Side-chain replacements in a nanobody directed against zebrafish MYLIP-A

An exposed β-strand lying beside a helix poses two chemical problems for a binder. The strand offers backbone groups that need precisely aligned hydrogen-bond partners, while the surrounding side chains mix nonpolar surface with polar and charged groups that are costly to strip of water. A nanobody of 123 residues was modelled against such a site on the E3 ubiquitin-protein ligase MYLIP-A of Danio rerio. All structures were computed, and the effect of each replacement was inferred from the predicted interface rather than measured.

The target sequence was: MLCHVTRPDAVVMEIEVDAKANGEDCLNKVCRKLGIIEVDYFGLQFSGSKGENLWLNLRNRISQQMDNLTPCRLRLRVKFFVEPHLILQEQTRHLFFMHVKEDLHRGHLRMCSEQAQELSALLAQAEFGDYNQNTAKYWYTELCGSEPNQTTINSIIAKHKALEGLSQASVEYQALQLVSSLEHYGVEWHWARDAEAQRLAIGVGPEGIAICRDDFSLVNRISYPIIQIATQSGKSVYLTVTKESSDSVVLLFKLISNRAASGLYRAITETHAFYRCDT

The starting nanobody was: QVQLVESGGGLVQPGGSLRLSCAASGFTFSKNSMTWVRQAPGKGPEWIATITSGGSTPRDDSTKGRFTISRDNAKNTLYLQMTSLKPEDTALYYCTAEIRTYTFDEGSEYDYRGPGTQVTVSS

In silico complex, binder last:
């Protein structure tokens, strides 16, 4: 079967796998072609019929998870983020950088103005090289998605000039260091509703779960040590958490589909398992 | 508490038929997909058929249409009608619910399954 695998840099790879291949077989072929040894950070995503963004289960057959196999359309994404200094290969850091760049473009990264300007300068140096007075205005407009005001432009110029002569690999690493300092580094977001049908954003991260309103204002933060049990049934995910009194309470999250609920359940359980093993 | 209890197994001659039942309790049966699995001695588990909450019945072709999955939501019961039984169908047959549970202190995932019912096809 033919898979079209889109890299984080938007390059499409054609990967042929056996008709009975597991997700892992495809991921391993992708990583081998890219020279990536650090396979454990990555996964393959696909879109569900209701627009869900879903992780391919690596232990299961691809044909049993996908609605369309002609071709099978997948995206290579970073699944588990770690501190940049733990990444061994430059190729791995480059893919992390491209993932972060896409998240910035989509508005998924929150940071203060100073950090945003610093990151913009790093991105400009990585993509276009040293500051050039004649073209820099177009670079910053492209990176920001709209034309920044002059005060913002002047700040980016000053930061960009300070990066003169740095290699692409060097500034990509600095960009990852900056992004790794952000509060929500490595957090995966899921849309859900509570028992009263209020829309929630559920952030699954290395230390636990953030429950936010639809504007991302924090409602509650739940660390993994206080969670006893996660259960997925139908479109629902239940978390049994320990109260201060040693009693337990059950939190309910309802999602748009069984696949979305499975996605949240898998995000929680696999993130807990990954970072538990890294300690 | 989720509980699944299989019945209807036994000794049958080749070419015979059996109807397996799985009585379910402790969850909303009608809202969950249910699955039959078998495990022969010395082999790994083999998926037989699933029936969704909506009644769709995806299944593995290994039984070549000899087995039919069904459900009775009023009785909270899952069925497997087996026909044209062969010696290679000899296995422990059990049902599962599509309810997944993960315990954080163990880092382990648990599936809900019954203890199973033995089917032996022998002349």
């Amino acid at each position: 079967m033919l898979c079209h695998v889109t890299r984080p840099d938007a390059v499409v790879m054609e990967i042929e796998v056996d008709a009975k291949a597991n997700g892992e077989d495809c991921l391993n072929k992708v990583c081998r072609k890219l020279g990536i040894i650090e396979v454990d950070y990555f996964g393959l995503q696909f879109s569900g019929s209701k627009g869900e963004n879903l992780w391919l289960n690596l232990r299961n057959r691809i044909s049993q998870q996908m609605d369309n196999l002609t071709p099978c359309r997948l995206r290579l994404r970073v699944k588990f983020f770690v501190e940049p200094h733990l990444i061994l290969q430059e190729q791995t850091r480059h893919l992390f950088f491209m993932h972060v760049k896409e998240d910035l473009h989509r508005g998924h990264l929150r940071m203060c103005s100073e950090q945003a300007q610093e990151l913009s300068a790093l991105l400009a140096q990585a993509e276009f090289g040293d500051y050039n007075q004649n073209t820099a205005k177009y670079w910053y407009t492209e990176l920001c998605g709209s034309e920044p005001n002059q005060t913002t432009i002047n700040s980016i110029i000053a930061k960009h000039k300070a990066l003169e002569g740095l290699s692409q690999a060097s500034v990509e690493y600095q960009a990852l260091q900056l992004v790794s300092s952000l509060e929500h580094y490595g957090v995966e977001w899921h849309w859900a509703r509570d028992a009263e049908a209020q829309r929630l954003a559920i952030g699954v991260g290395p230390e636990g779960i953030a429950i936010c309103r639809d504007d991302f204002s924090l409602v509650n933060r739940i660390s993994y040590p206080i969670i006893q049990i996660a259960t997925q049934s139908g479109k629902s995910v239940y978390l049994t958490v320990t109260k201060e009194s040693s009693d337990s309470v059950v939190l309910l999250f309802k999602l748009i589909s069984n696949r979305a609920a499975s996605g949240l359940y898998r995000a929680i359980t696999e993130t807990h398992a990954f970072y538990r093993c890294d300690t | 508490q989720v509980q699944l209890v299989e019945s209807g197994g036994g000794l049958v001659q080749p070419g015979g038929s059996l109807r397996l039942s799985c009585a379910a309790s402790g969850f909303t049966f009608s809202k969950n997909s249910m699955t039959w699995v078998r495990q022969a001695p010395g082999k790994g588990p083999e998926w037989i058929a699933t029936i969704t909450s909506g009644g769709s019945t995806p299944r593995d072709d290994s039984t070549k249409g000899r087995f039919t999955i069904s459900r009775d939501n009023a009785k909270n019961t899952l069925y497997l009608q087996m026909t044209s039984l062969k010696p290679e169908d000899t296995a422990l047959y059990y049902c599962t619910a599509e309810i997944r549970t993960y315990t954080f202190d163990e880092g382990s995932e648990y599936d809900y399954r019954g203890p199973g019912t033995q089917v032996t096809v022998s002349s």

Residues are numbered sequentially along each chain, without an antibody numbering scheme. In the starting complex, R100, Y102 and F104 of the binder's third complementarity-determining loop (CDR3) paired their backbones with Q232, A230 and Q228 of the target strand. Their side chains reached the target helix bearing Y265, I268 and H272. In CDR1, binder N32 hydrogen-bonded to target S233. Each mutant was made from, and compared with, the best design so far, called the incumbent.

Relative to the starting design, S33F in CDR1 was predicted to disfavor complex formation. The serine had made no steady contact with the target, and with phenylalanine the binder could not be placed reliably. A large, wholly nonpolar side chain may have been a poor match here, but there were no dependable contacts to show why. The starting design remained the incumbent.

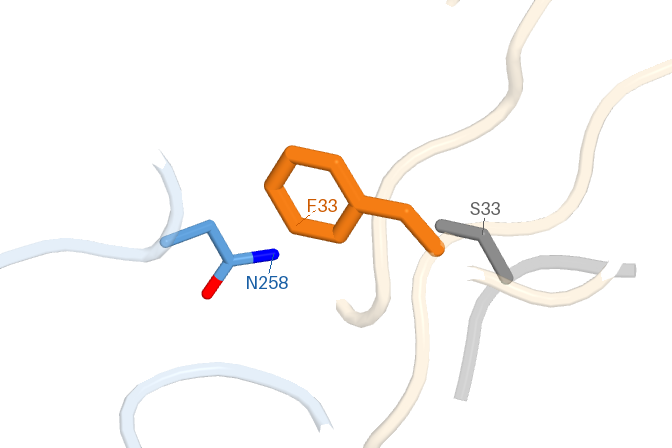
The S33F replacement is shown with target N258, with the old side chain in gray, the new one in orange and the target residue in blue. Here and below, any dashes link polar atoms that lie close in one sampled model; the description keeps to bonds found in a majority of the models.

Versus the same incumbent, the S33Y mutant was predicted to be the stronger binder. Unlike serine, tyrosine packed against N258 on the target helix. Binder N32 also gained a hydrogen bond to the backbone of target G234, although binder R59 came near the like charge of target R259. Tyrosine differs from phenylalanine only by a hydroxyl group, which suggests that a ring needed a polar tip to suit these surroundings. S33Y was carried forward.

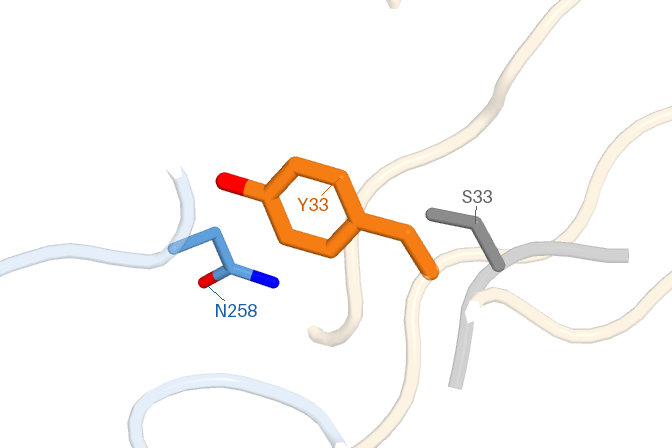
The S33Y replacement is shown beside target N258.

P58N, in CDR2, was classed as roughly neutral for predicted affinity. Neither proline nor asparagine kept a steady contact with the target. The potentially repulsive approach of binder R59 to target R259 disappeared, but so did a backbone hydrogen bond from binder E106 to target R276, and these changes may have offset each other. The incumbent kept its proline.

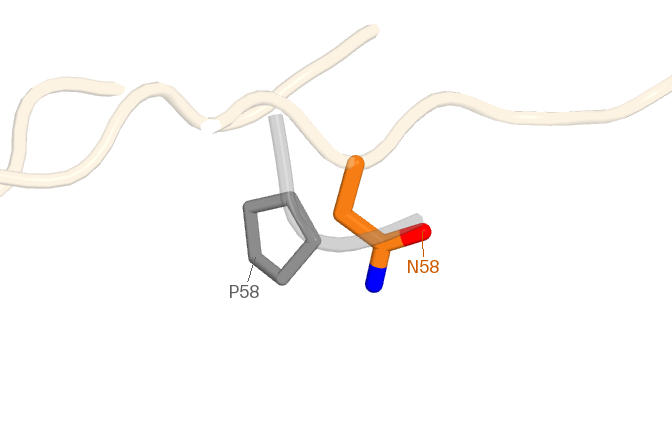
The P58N replacement is shown with the old binder laid onto the new pose and no target residue near enough to draw.

Bearing F104L in CDR3, the binder was expected to bind far less strongly. The phenylalanine had lain between strand and helix, against target Y224, I227, Q228, I229, A230, I268 and H272, while its backbone paired with Q228. The leucine mutant had no trustworthy modelled orientation. Leucine is also hydrophobic, but it is smaller and branched, and probably could not fill the space occupied by the flat ring. F104 was retained.

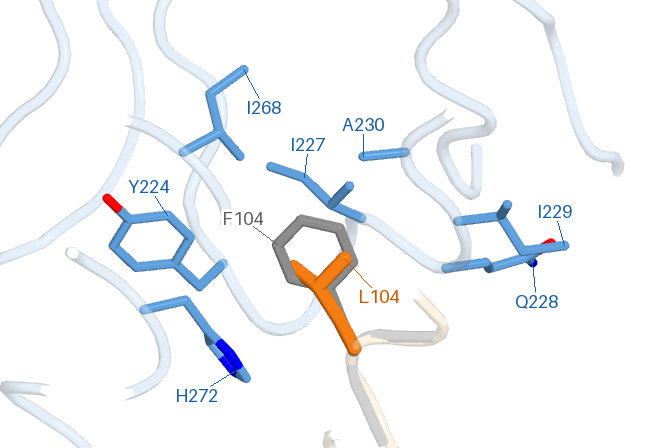
The F104L replacement is shown among target Y224, I227, Q228, I229, A230, I268 and H272.

The predicted effect of P58M on affinity was beneficial. Where proline had made no lasting contact, methionine grazed target Q64 and R259. Binder D60 gained a salt bridge with target R61, and binder R59 no longer lay close to target R259. Since asparagine had removed that same repulsion without benefit, the new salt bridge and the reach of the flexible methionine were the likelier explanations. P58M joined S33Y in the incumbent.

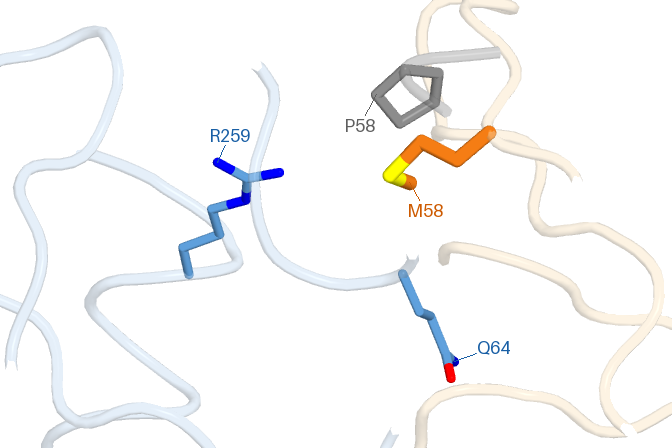
The P58M replacement is shown with target Q64 and R259, with the old binder superimposed on the new pose.

Relative to this incumbent, N32H in CDR1 seemed in the model to disfavor complex formation strongly. The asparagine had hydrogen-bonded to target S233 and the backbone of G234, whereas histidine only brushed S233. Binder Y33 and W47 lost their packing against target N258 and Q64, respectively, and the D60 salt bridge broke. New contacts, including binder Q1 with target V250 and binder T101 with target I229, did not compensate. The bulkier ring probably could not reproduce the amide's hydrogen-bond geometry, and N32 stayed.

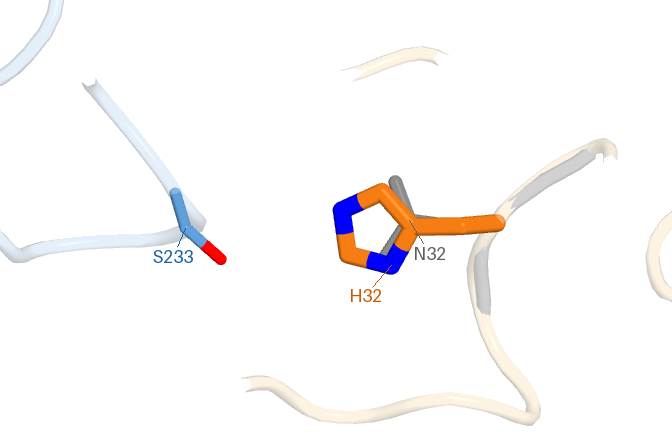
The N32H replacement is shown beside target S233, with the old binder laid onto the new pose.

The S53L mutant, altered in CDR2, was predicted to be a much weaker binder than the incumbent. Serine had made only glancing contact with target N258, yet with leucine no convincing arrangement of the complex emerged. So light a contact did not explain the loss, although the loop may have needed a small or polar residue here. The replacement was discarded.

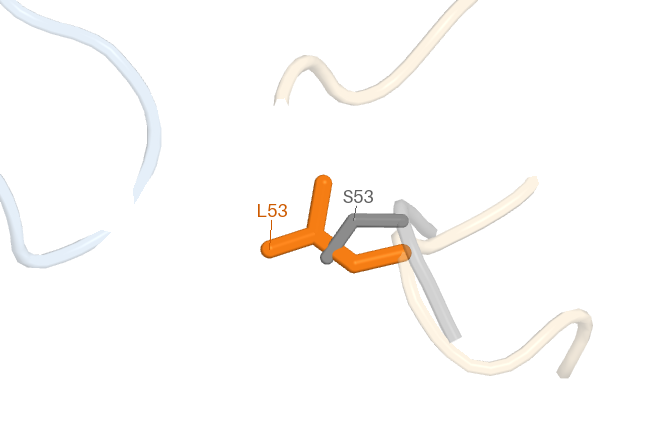
The S53L replacement is shown with the old binder overlaid on the new pose and no target residue within drawing distance.

K31D, in CDR1, was computed to be affinity-enhancing. Lysine and aspartate both made a backbone hydrogen bond to target N258, so the contacts did not account for the gain. Longer-range electrostatics was one possibility, since exchanging a positive charge for a negative one could suit a target surface carrying K235, K254 and R259. K31D was added to the incumbent.

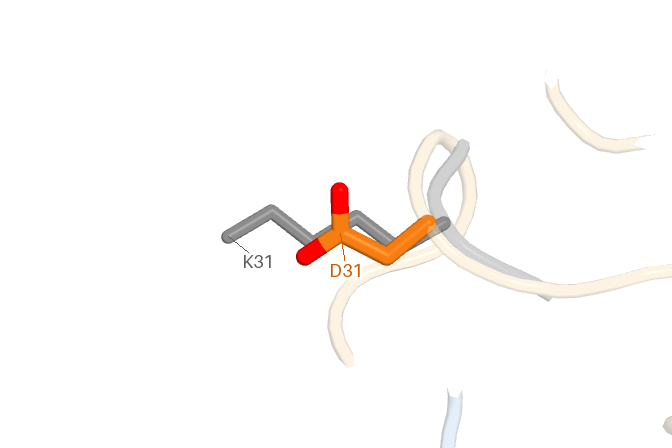
The K31D replacement is shown with no target residue close enough to be drawn.

With E98I in CDR3, the binder was predicted to hold the target much less strongly. Glutamate had lightly touched target Q232. Isoleucine skimmed Q232, S233 and G234, and binder R100 gained packing against target R266. The replacement put a branched hydrocarbon beside polar groups to which it could offer no side-chain hydrogen bond, and this may have outweighed the added contact. The incumbent was unchanged.

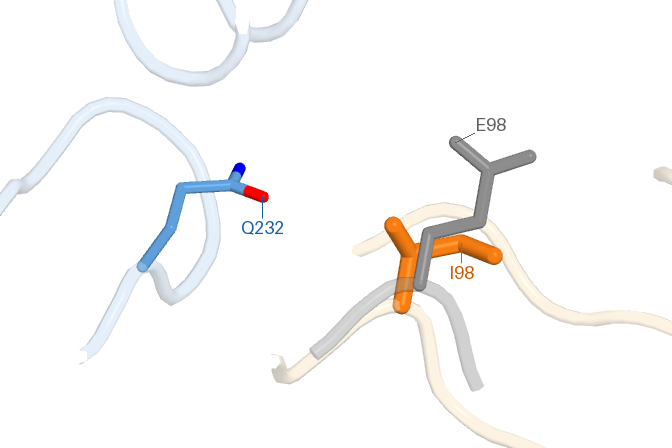
The E98I replacement is shown next to target Q232.

The expected effect of E98S on affinity was detrimental, though less so than that of isoleucine. Serine made only marginal contact with target Q232, S233, G234 and N258. Binder T103 gained packing against target I229, but the binder's W47 contact and D60 salt bridge were lost. Polarity alone appeared insufficient at this position, perhaps because the negative charge mattered. This mutant was also set aside.

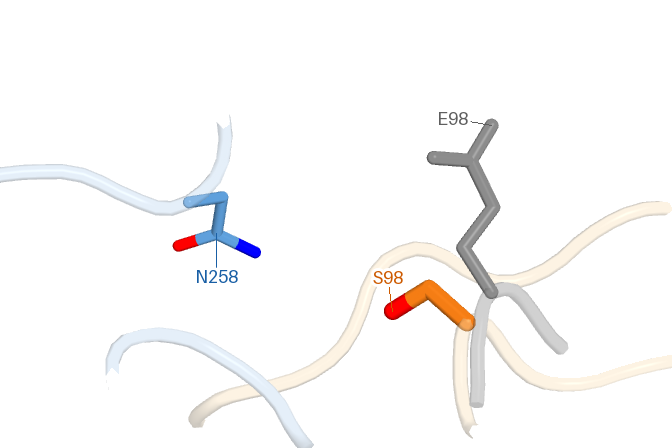
The E98S replacement is shown next to target N258.

Compared with the incumbent, S53Y was predicted to disfavor complex formation. Tyrosine packed against target K235 and hydrogen-bonded to it, which serine had not done. Binder N32 also gained packing against target S233, and binder R100 a hydrogen bond to target Q232. However, binder D31 lost its backbone bond to target N258, and the W47 contact and D60 salt bridge again disappeared. As with leucine, extra bulk may have disturbed the seating of the binder, so that local gains were paid for elsewhere. S53 was kept.

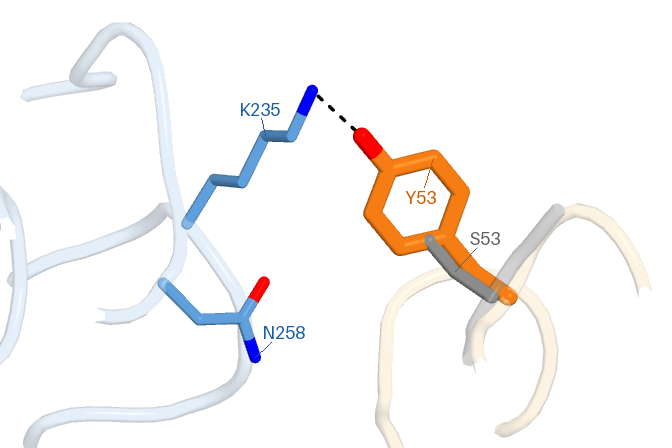
The S53Y replacement is shown with target K235 and N258, with the old binder laid onto the new pose.

Versus the incumbent, the E98D mutant was computed to be the stronger binder. In place of glutamate's faint contact with target Q232, aspartate formed a backbone-to-backbone hydrogen bond with target G234 and a hydrogen bond to target N258. Binder R100 gained a bond to Q232, while binder N32 gave up its bond to G234. Shortening the side chain by one methylene group preserved the charge and apparently let the residue fit between strand and helix. E98D was carried forward.

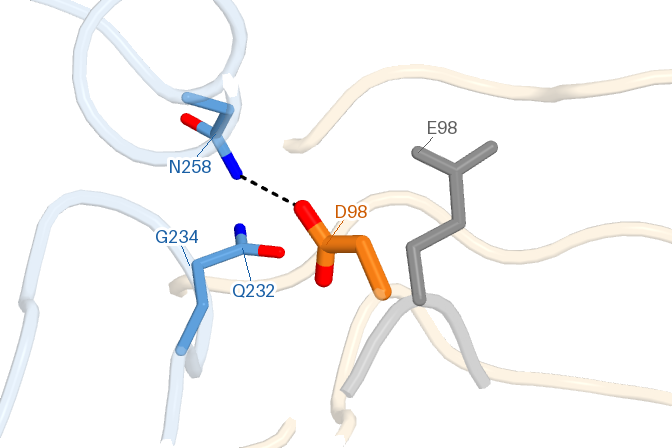
The E98D replacement is shown among target Q232, G234 and N258.

Y33L was predicted to be sharply affinity-reducing. Leucine scarcely reached target N258, against which tyrosine had packed. Binder D31 exchanged its backbone bond to N258 for a salt bridge with target K254, and binder N32 regained its bond to target G234, but the W47 contact and D60 salt bridge were lost. Together with the serine and phenylalanine results, this suggested that position 33 benefited from a ring and a hydroxyl in combination. Tyrosine remained.

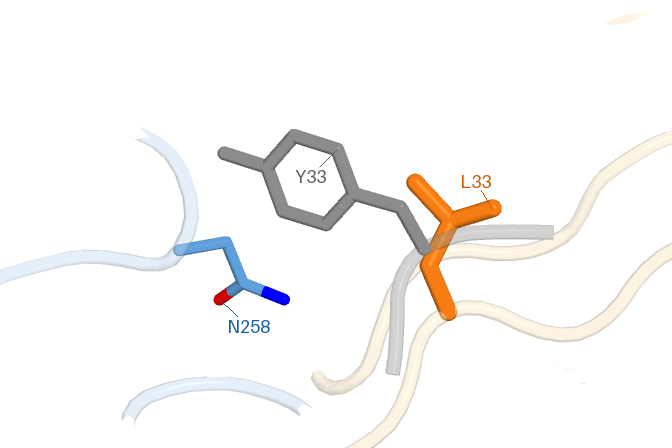
The Y33L replacement is shown beside target N258.

Bearing Y102H in CDR3, the binder was expected to bind far more weakly. Tyrosine had paired its backbone with target A230, rested against target Y265, T269 and H272, and hydrogen-bonded to H272. The histidine mutant's position on the target was left uncertain. Its smaller, more polar ring probably could neither cover the same stretch of helix nor match the reach of the tyrosine hydroxyl. Y102 was retained.

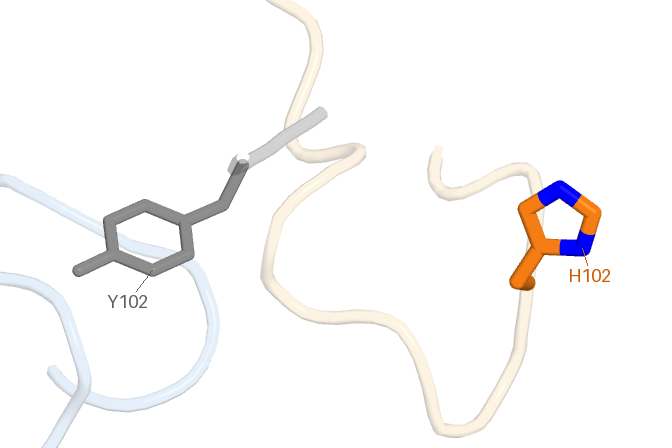
The Y102H replacement is shown with the old binder superimposed on the new pose and no target residue near enough to draw.

The best design overall carried K31D, S33Y, P58M and E98D. It ranked far above the starting nanobody, and its interface was predicted with confidence.

Its sequence was: QVQLVESGGGLVQPGGSLRLSCAASGFTFSDNYMTWVRQAPGKGPEWIATITSGGSTMRDDSTKGRFTISRDNAKNTLYLQMTSLKPEDTALYYCTADIRTYTFDEGSEYDYRGPGTQVTVSS

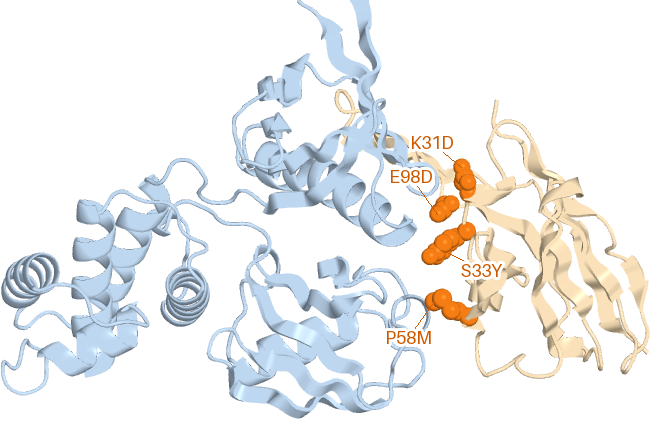
The whole final complex is shown with the target in pale blue, the binder in pale orange and the side chains that differ from the start as orange spheres.

For this target, the predictions favored a CDR3 that paired its backbone with the target strand through binder positions 98, 100, 102 and 104. They preferred tyrosine at 102 against the helix and phenylalanine at 104 between helix and strand. Around target S233, G234 and N258, they favored polar side chains of particular sizes: asparagine at binder position 32, tyrosine at 33 and the short acid aspartate at 98. At the periphery they preferred aspartate at 31, a small serine at 53 and methionine at 58, which came with a salt bridge from binder D60 to target R61. They disfavored shrinking the aromatic residues, enlarging positions 32 or 53, placing purely nonpolar side chains at 33, and removing the charge at 98, even when a replacement brought new contacts of its own.